# Designing a nanobody against a Chitinophaga lipocalin-like protein

The target was a lipocalin-like domain-containing protein from Chitinophaga.

Target sequence: MKITKLLAGALCLALFATACKKEDQGTLGPIAGQWKATYQVTTATFQGQIIRDTTNILVEGDYVAFRESDTVYVVDHGQAAEVNFYRINGRSIVISPNPSCTGAGSDDFRIDYIHAGEMSFSEPQIIVVHGVTTRATVATIFKK

Starting nanobody, numbered sequentially along the chain: EVQLVESGGGLVQAGGSLRLSCVASGITVSDAILAWYRQPPGNERDWVATIHGGATSYADSVKGRFTVSRDNAKNTLYLQMNSLEPEDTATYYCWDVKRNIWGQGTLVTVSS

Computed backbone of the complex, before any changes:
């Protein structure tokens, strides 16, 4: 019900997005600033078809603030700000509460793009489509 | 010259509490990114907690038991350790993250 209904709408939107298919090879813009996570796009291939689902994840008051000195401040579900550290290497970003950006609690993402007002980080995930375990990519869209 | 000096370590029974201090000179604690690390005997240094401004972060193993704080008037960083376990036995260090300056460490031993 939920995924099938959204996928019908998402397939129409995916045709516009996937028609370009050409990835942006340009230079990443500056990451500094305060960003809100707004929605996630889950993309998978199931039985030869591209499935795309969009989920609104915006929570008023939640944000990530990237600052100088390789720090990022995270407010999640109204909790007090947590200090984290980040390291960018090419199109990869590691975010960790550990200043060395290693060990338990570290998260790795692919940087799809960073533009002045919008950026996208993605990671692989496993989802279930009609009872079948399927590999997917989940992209989180951040806006200023 | 920047210096960090830890104190307050000692022997404590499991379930007990201890407060460590890290006195800074040559820097202003309120402006710094400061962290506590610990090195268990025969093991590598492990991250414990970080503070910068009003924001803090903790390793999962110490969340809910340890609290990092600072006293700006005394230019001192604190680590309040409650509900101590034998696994908390280590030499504890404070670290200025940006300047890469470590204190000498203070030994905490938690007995069963």
């Amino acid at each position: 019900m939920k995924i099938t209904k959204l996928l019908a709408g998402a397939l129409c939107l995916a045709l516009f997005a996937t028609a370009c298919k050409k990835e942006d090879q340009g230079t990443l813009g500056p990451i500094a600033g305060q960003w809100k996570a707004t929605y996630q796009v889950t993309t998978a291939t199931f039985q030869g078809q591209i499935i795309r689902d969009t989920t609104n994840i915006l929570v008023e008051g939640d944000y990530v603030a990237f600052r100088e000195s390789d720090t990022v401040y995270v407010v999640d579900h109204g909790q007090a700000a947590e200090v984290n550290f980040y390291r960018i290497n090419g199109r990869s970003i590691v975010i960790s509460p550990n200043p060395s950006c290693t060990g338990a609690g570290s998260d790795d993402f692919r940087i799809d793009y960073i533009h002045a007002g919008e950026m996208s980080f993605s990671e692989p995930q496993i989802i279930v489509v009609h009872g079948v375990t399927t590999r997917a990519t989940v992209a989180t869209i951040f806006k200023k | 010259e920047v210096q960090l000096v830890e104190s307050g370590g000692g022997l404590v029974q499991a379930g007990g509490s201890l407060r460590l201090s890290c006195v800074a000179s040559g820097i202003t604690v309120s402006d710094a990114i400061l962290a506590w690390y610990r090195q268990p005997p025969g093991n590598e240094r492990d991250w414990v907690a970080t503070i910068h401004g009003g924001a803090t972060s903790y390793a999962d193993s110490v969340k809910g038991r340890f609290t990092v704080s600072r006293d700006n008037a005394k230019n001192t960083l604190y680590l309040q350790m409650n509900s101590l376990e034998p696994e908390d036995t280590a030499t504890y260090y404070c670290w200025d993250v940006k300047r890469n300056i470590w204190g000498q460490g203070t030994l905490v031993t938690v007995s069963s």

All structures and binding outcomes here were computed, and none was measured.

## CDR2 and the surrounding loops

The first variant changed the binder's Ala55 to Pro and Ser57 to Val in CDR2, and Lys98 to Arg in CDR3. The starting design had no reliable placement on the target, so these residues had no known partners. What the mutations produced was weaker predicted binding, again without a dependable pose.

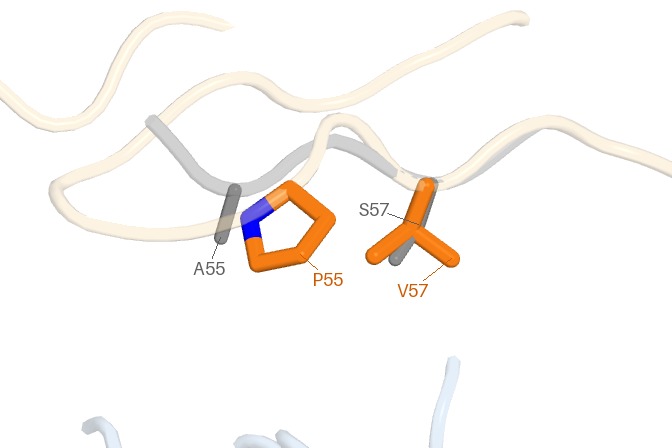
Ala55 to Pro and Ser57 to Val, with the old binder overlaid on the new pose, old side chains in gray and new in orange; target residues, blue elsewhere, are too distant to draw. These views use one predicted model apiece and draw its polar contacts as dashes; the text goes by what most predictions agree on, which may be fewer bonds.

Next, the binder's His52 in CDR2 became Met, exchanging a polar ring for a flexible hydrophobic chain. Predicted affinity turned out lower, and no trustworthy contacts emerged to explain why.

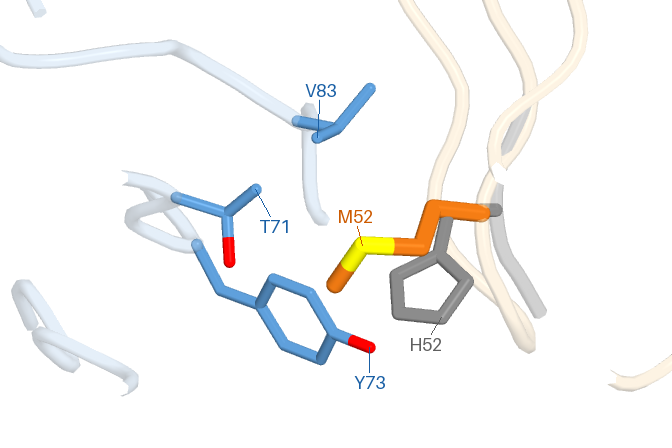
His52 to Met, with target Thr71, Tyr73 and Val83.

Binder Ser57 to Leu replaced a small hydroxyl side chain with a larger nonpolar one. After this mutation, the modelled affinity was lower, and the placement remained uncertain.

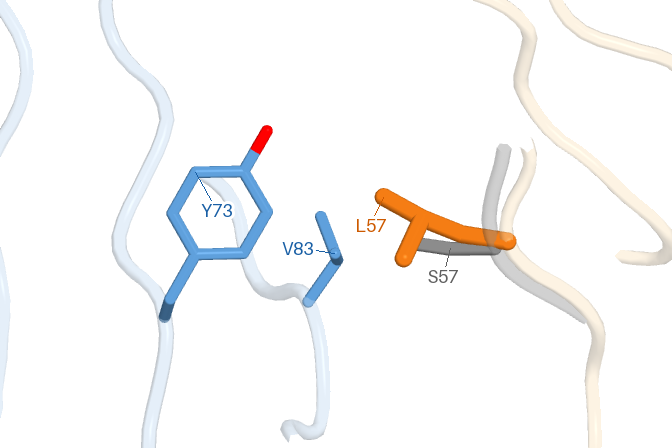
Ser57 to Leu, with the old binder overlaid on the new pose, beside target Tyr73 and Val83.

Three consecutive CDR2 residues then changed: Ala55 to Ser, Thr56 to Arg and Ser57 to Pro. In sum, this was a predicted setback. Proline restricts the backbone and arginine adds charge, but without a credible complex neither could be blamed.

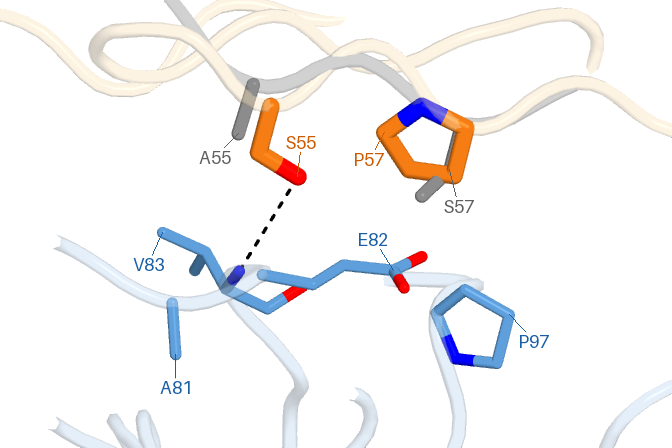
Ala55 to Ser and Ser57 to Pro, with the old binder overlaid on the new pose, near target Ala81, Glu82, Val83 and Pro97.

Another variant paired Ala35 to Leu in CDR1 with Thr50 to Glu in CDR2, adding bulk and a negative charge. The pair produced weaker computed binding and no settled pose.

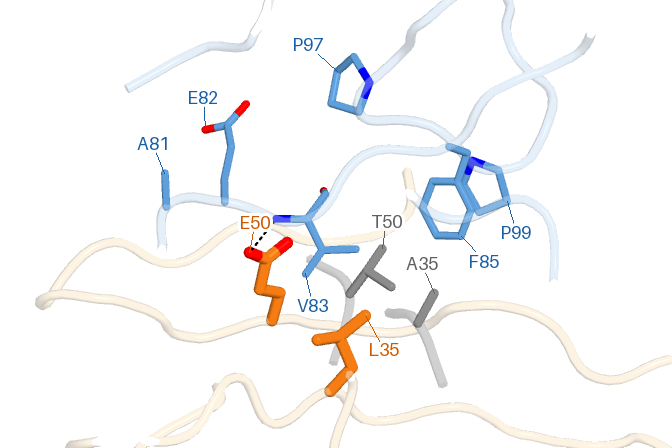
Thr50 to Glu and Ala35 to Leu, with target residues including Val83, Phe85, Pro97 and Pro99.

Thr50 to Trp, His52 to Ile and Thr56 to Met made CDR2 considerably more hydrophobic. Expected affinity came out lower. The added nonpolar surface gave the binder no definite place to sit.

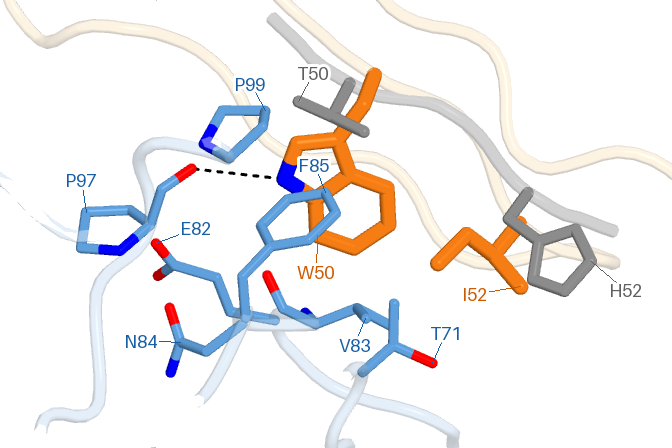
Thr50 to Trp and His52 to Ile, with target residues including Thr71, Val83, Phe85 and Pro99.

Binder Thr50 to Tyr introduced an aromatic ring on its own. Afterwards, predicted affinity was lower and the pose still unresolved. All three larger residues tried here appeared in poorer variants, which suggested limited room, although only Tyr was tested alone.

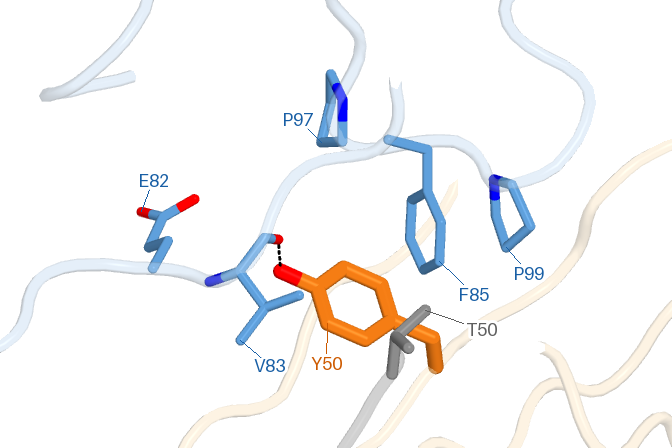
Thr50 to Tyr, with target Glu82, Val83, Phe85, Pro97 and Pro99.

Ala55 to Tyr enlarged a CDR2 side chain, while Lys98 to Asn removed a CDR3 charge. Together they amounted to a modelled setback, with no reliable interface to interpret.

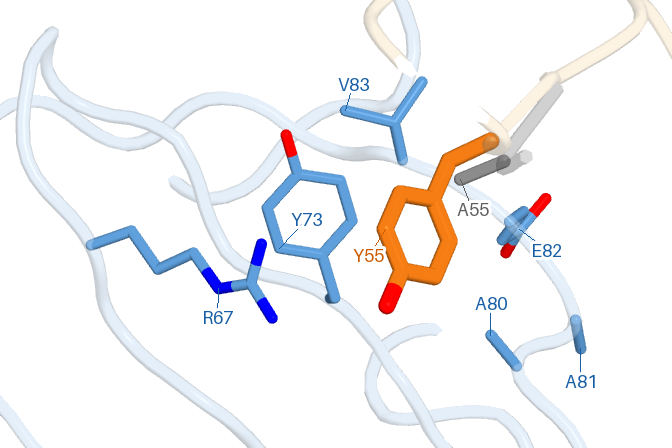
Ala55 to Tyr, with target residues including Arg67, Tyr73, Ala81 and Val83.

## Binder positions 56 and 57

Thr56 to His replaced a branched side chain with an imidazole ring. What this produced was essentially unaltered predicted binding. The pose stayed uncertain, and the starting design remained the current lead.

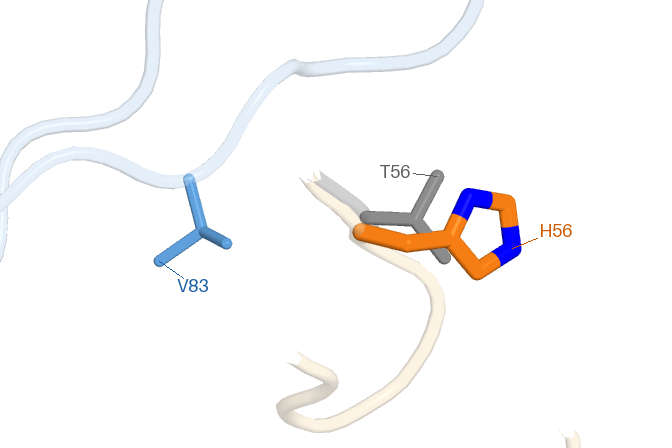
Thr56 to His, beside target Val83.

Ser57, still without a known partner, was changed to Asn. Predicted affinity turned out higher, and this variant became the current lead. A credible pose appeared, with Asn57 resting against target Glu82 and Val83 and hydrogen bonding to Asn84 and the Val83 backbone. An amide can both donate and accept hydrogen bonds, and it probably anchored CDR2 along this target strand in a way that serine and leucine could not.

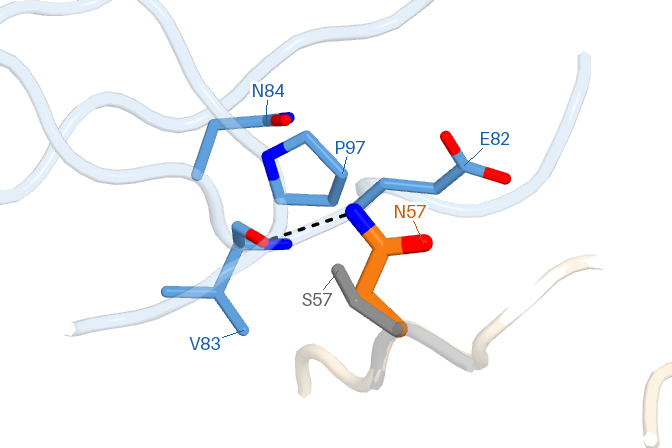
Ser57 to Asn, with target Glu82, Val83, Asn84 and Pro97.

On that lead, Thr56 became Asn and Lys98 became Ser. Thr56 had formed a backbone-to-backbone hydrogen bond with target Val83, while Lys98 only grazed target Ser69. After these mutations, computed affinity was much lower and the pose was lost. Asn can make the same backbone bond, so the contacts alone did not explain this. Threonine's preference for an extended strand shape may have mattered, but the two mutations were not separated.

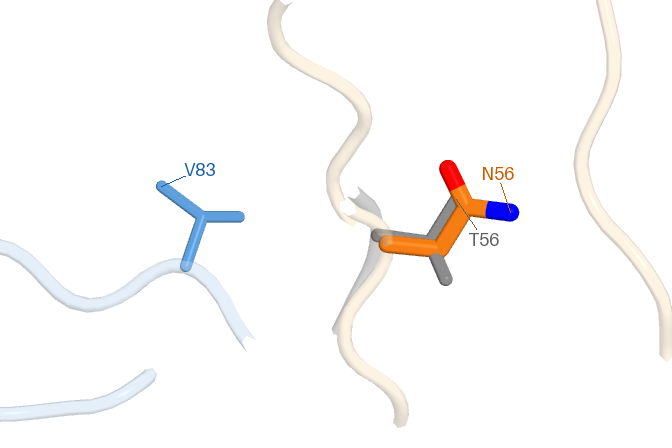
Thr56 to Asn, beside target Val83.

## The nonpolar contacts of the three loops

The next variant combined Ile33 to Leu in CDR1, Ala55 to Pro in CDR2 and Val97 to Pro in CDR3. Ile33 had leaned on target Phe85, Ala55 had nestled among target Tyr73, Ala81, Glu82 and Val83, and Val97 had met target Pro99. The result was a large predicted setback, with no dependable pose. Proline lacks a backbone NH and constrains the chain, so either new proline could have distorted a contacting loop.

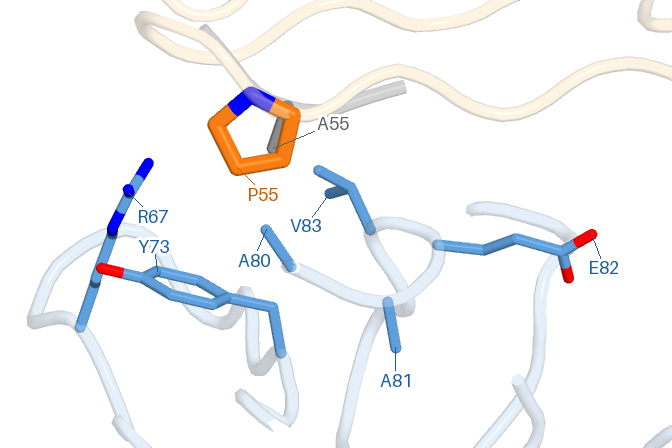
Ala55 to Pro, with target residues including Tyr73, Ala81, Glu82 and Val83.

Ile33 to Ser and Ala55 to Tyr altered the residue against target Phe85 and the one tucked between target Tyr73 and the Ala81 to Val83 stretch. They produced far weaker modelled binding, and the placement became unreliable. Serine may have given up useful nonpolar contact, tyrosine may have crowded a space suited to a methyl group, or both.

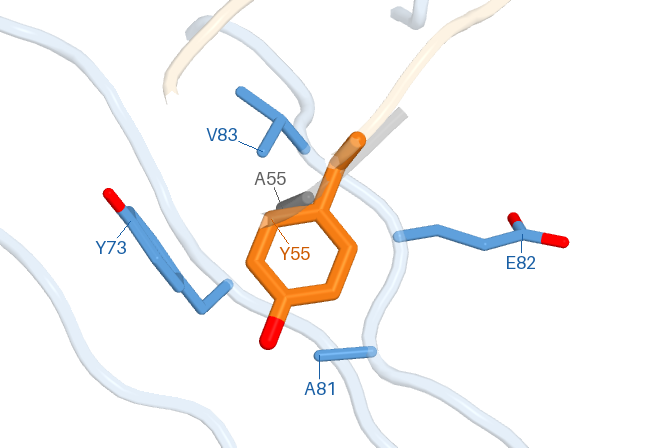
Ala55 to Tyr, with target Tyr73, Ala81, Glu82 and Val83.

Asn57 to Tyr came with Val97 to Ile. Asn57 had hydrogen bonded to target Val83 and Asn84, and Val97 had touched target Pro99. Expected affinity proved much lower, and no convincing pose survived. Losing the amide that had first established the pose was the likelier cause, though Ile97 could not be cleared.

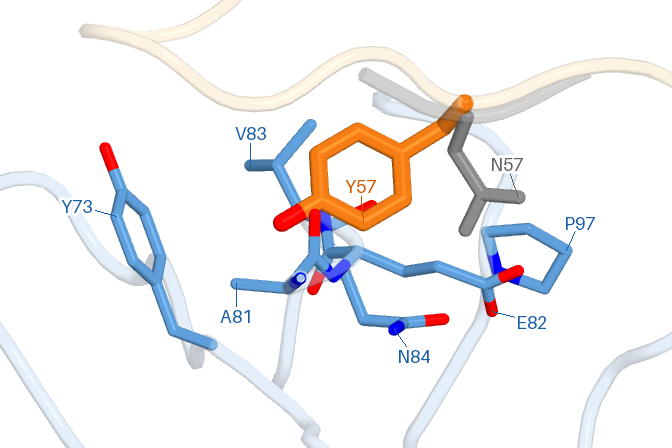
Asn57 to Tyr, with the variant overlaid on the earlier design's pose, near target residues including Glu82, Val83 and Asn84.

Ile33 to Leu, Asn57 to Gln and Val97 to Tyr revisited the contacts with target Phe85, the Glu82 to Asn84 stretch and Pro99, respectively. After these mutations, predicted affinity was higher, and all three were carried into the current lead. Leu33 stayed against target Phe85, and Tyr97 now lay against that ring too. Gln57 hydrogen bonded to target Glu82 and Asn84 and packed against Glu82, Val83 and Pro97. A longer amide and a new aromatic contact plausibly outweighed a lost hydrogen bond between binder Tyr37 and target Asn98, but no single mutation could be credited.

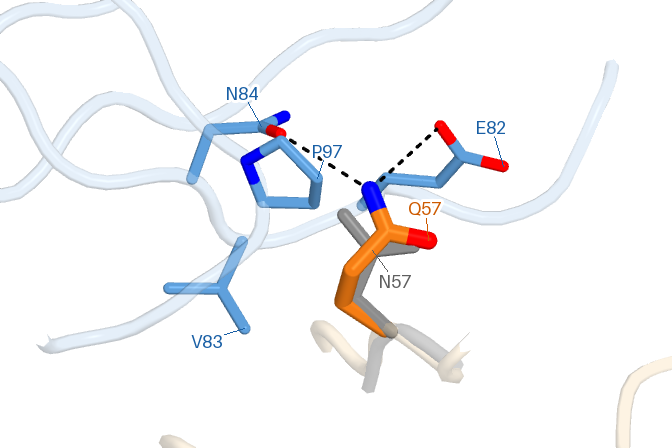
Asn57 to Gln, with target Glu82, Val83, Asn84 and Pro97.

## The CDR2 turn and CDR3

Gly53 to Tyr, Ala55 to Leu and Thr56 to Ala were then made together. Gly53 had brushed target Tyr73, Ala55 had filled its niche beside that ring, and the Thr56 backbone had bonded to those of target Ala81 and Val83. Overall, this was a severe computed setback, and the pose dissolved. Crowding at position 55 or weaker strand pairing at 56 would fit the earlier variants, though Tyr53 might also have contributed.

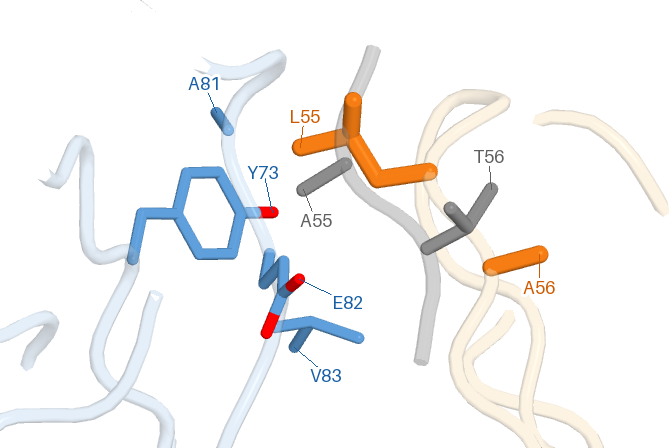
Ala55 to Leu and Thr56 to Ala, with target Tyr73, Ala81, Glu82 and Val83.

His52 to Met was paired with Gly54 to Asp. His52 had packed against target Tyr73 and hydrogen bonded to it through both side chain and backbone, whereas Gly54 scarcely reached target Ala81. What the pair produced was weaker predicted binding. Met52 kept the packing but neither hydrogen bond, and Asp54 gained no contacts. The lost bonds offered a likely reason, consistent with the earlier result for Met52 alone, although replacing glycine may also have strained the turn.

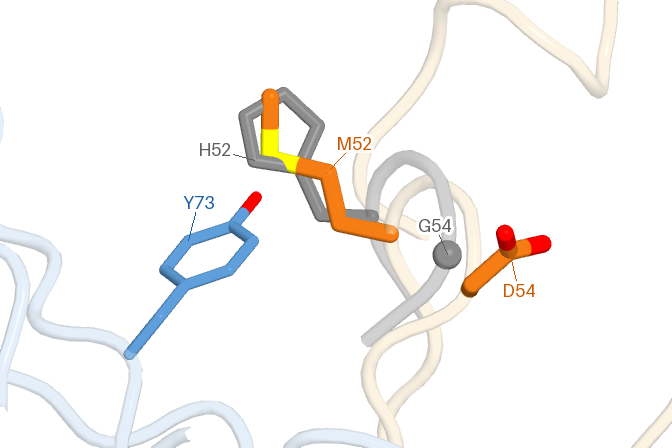
His52 to Met and Gly54 to Asp, with target Tyr73.

Gly53 to His was combined with Lys98 to Arg. Gly53 had only skimmed target Tyr73, and Lys98 had no stable partner in the current lead. Modelled affinity turned out higher, and both mutations were kept. Arg98 formed salt bridges with target Glu68 and Asp70, while binder Tyr97 gained a hydrogen bond to Asp70 and packing against Asp70 and Pro99. His53 made no lasting target contact, and His52 lost its backbone bond to Tyr73.

Arginine's broad guanidinium group can engage two carboxylates, making it the more plausible contributor, though an indirect effect of His53 remained possible. Arg98 had also appeared in the poorer first variant, so any benefit probably depended on the rest of the interface.

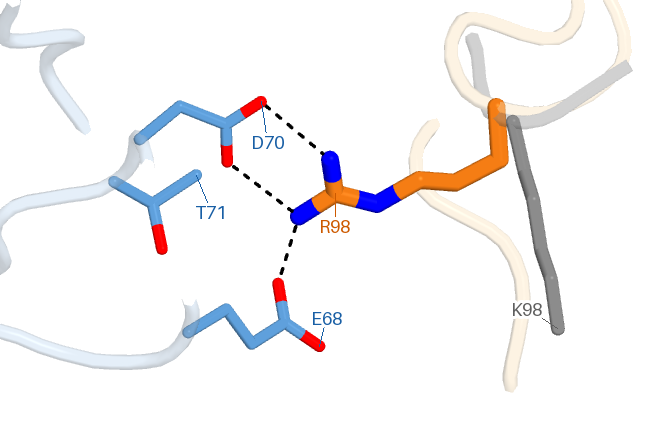
Lys98 to Arg, with target Glu68, Asp70 and Thr71.

## What the target wants from a binder

That last variant was the best overall, carrying Ile33 to Leu, Gly53 to His, Ser57 to Gln, Val97 to Tyr and Lys98 to Arg. It was predicted to bind far better than the starting design, with moderate confidence in the interface.

Final sequence: EVQLVESGGGLVQAGGSLRLSCVASGITVSDALLAWYRQPPGNERDWVATIHHGATQYADSVKGRFTVSRDNAKNTLYLQMNSLEPEDTATYYCWDYRRNIWGQGTLVTVSS

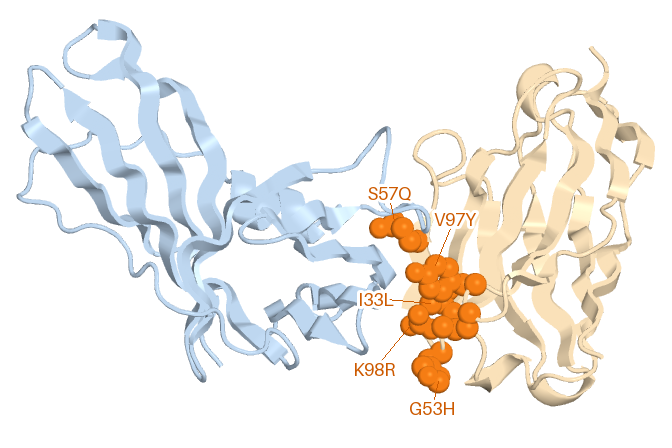
The whole final complex, with the target in pale blue, the binder in pale orange and the side chains that differ from the start as orange spheres.

The predictions favored CDR2 lying along the target's Ala81 to Asn84 stretch. This called for an amide, Asn or Gln, at binder position 57 to bond with target Asn84, the only gain traced to a single mutation. Beside it, the models favored Thr56 for backbone pairing, a small Ala55, and His52 to hydrogen bond with target Tyr73.

Around target Phe85, Pro97 and Pro99, they favored nonpolar surfaces from binder Leu33, Trp47, Thr50, Trp95 and Tyr97, although the two tryptophans were never varied. At the acidic patch of target Glu68 and Asp70, they favored binder Arg98, supported by a hydrogen bond from Tyr97.

The predictions argued against larger residues at binder positions 50 and 55, nonpolar replacements at 52 and 57, and proline in the contacting loops. Most of those warnings came from combined mutations or uncertain poses, and so remained tentative.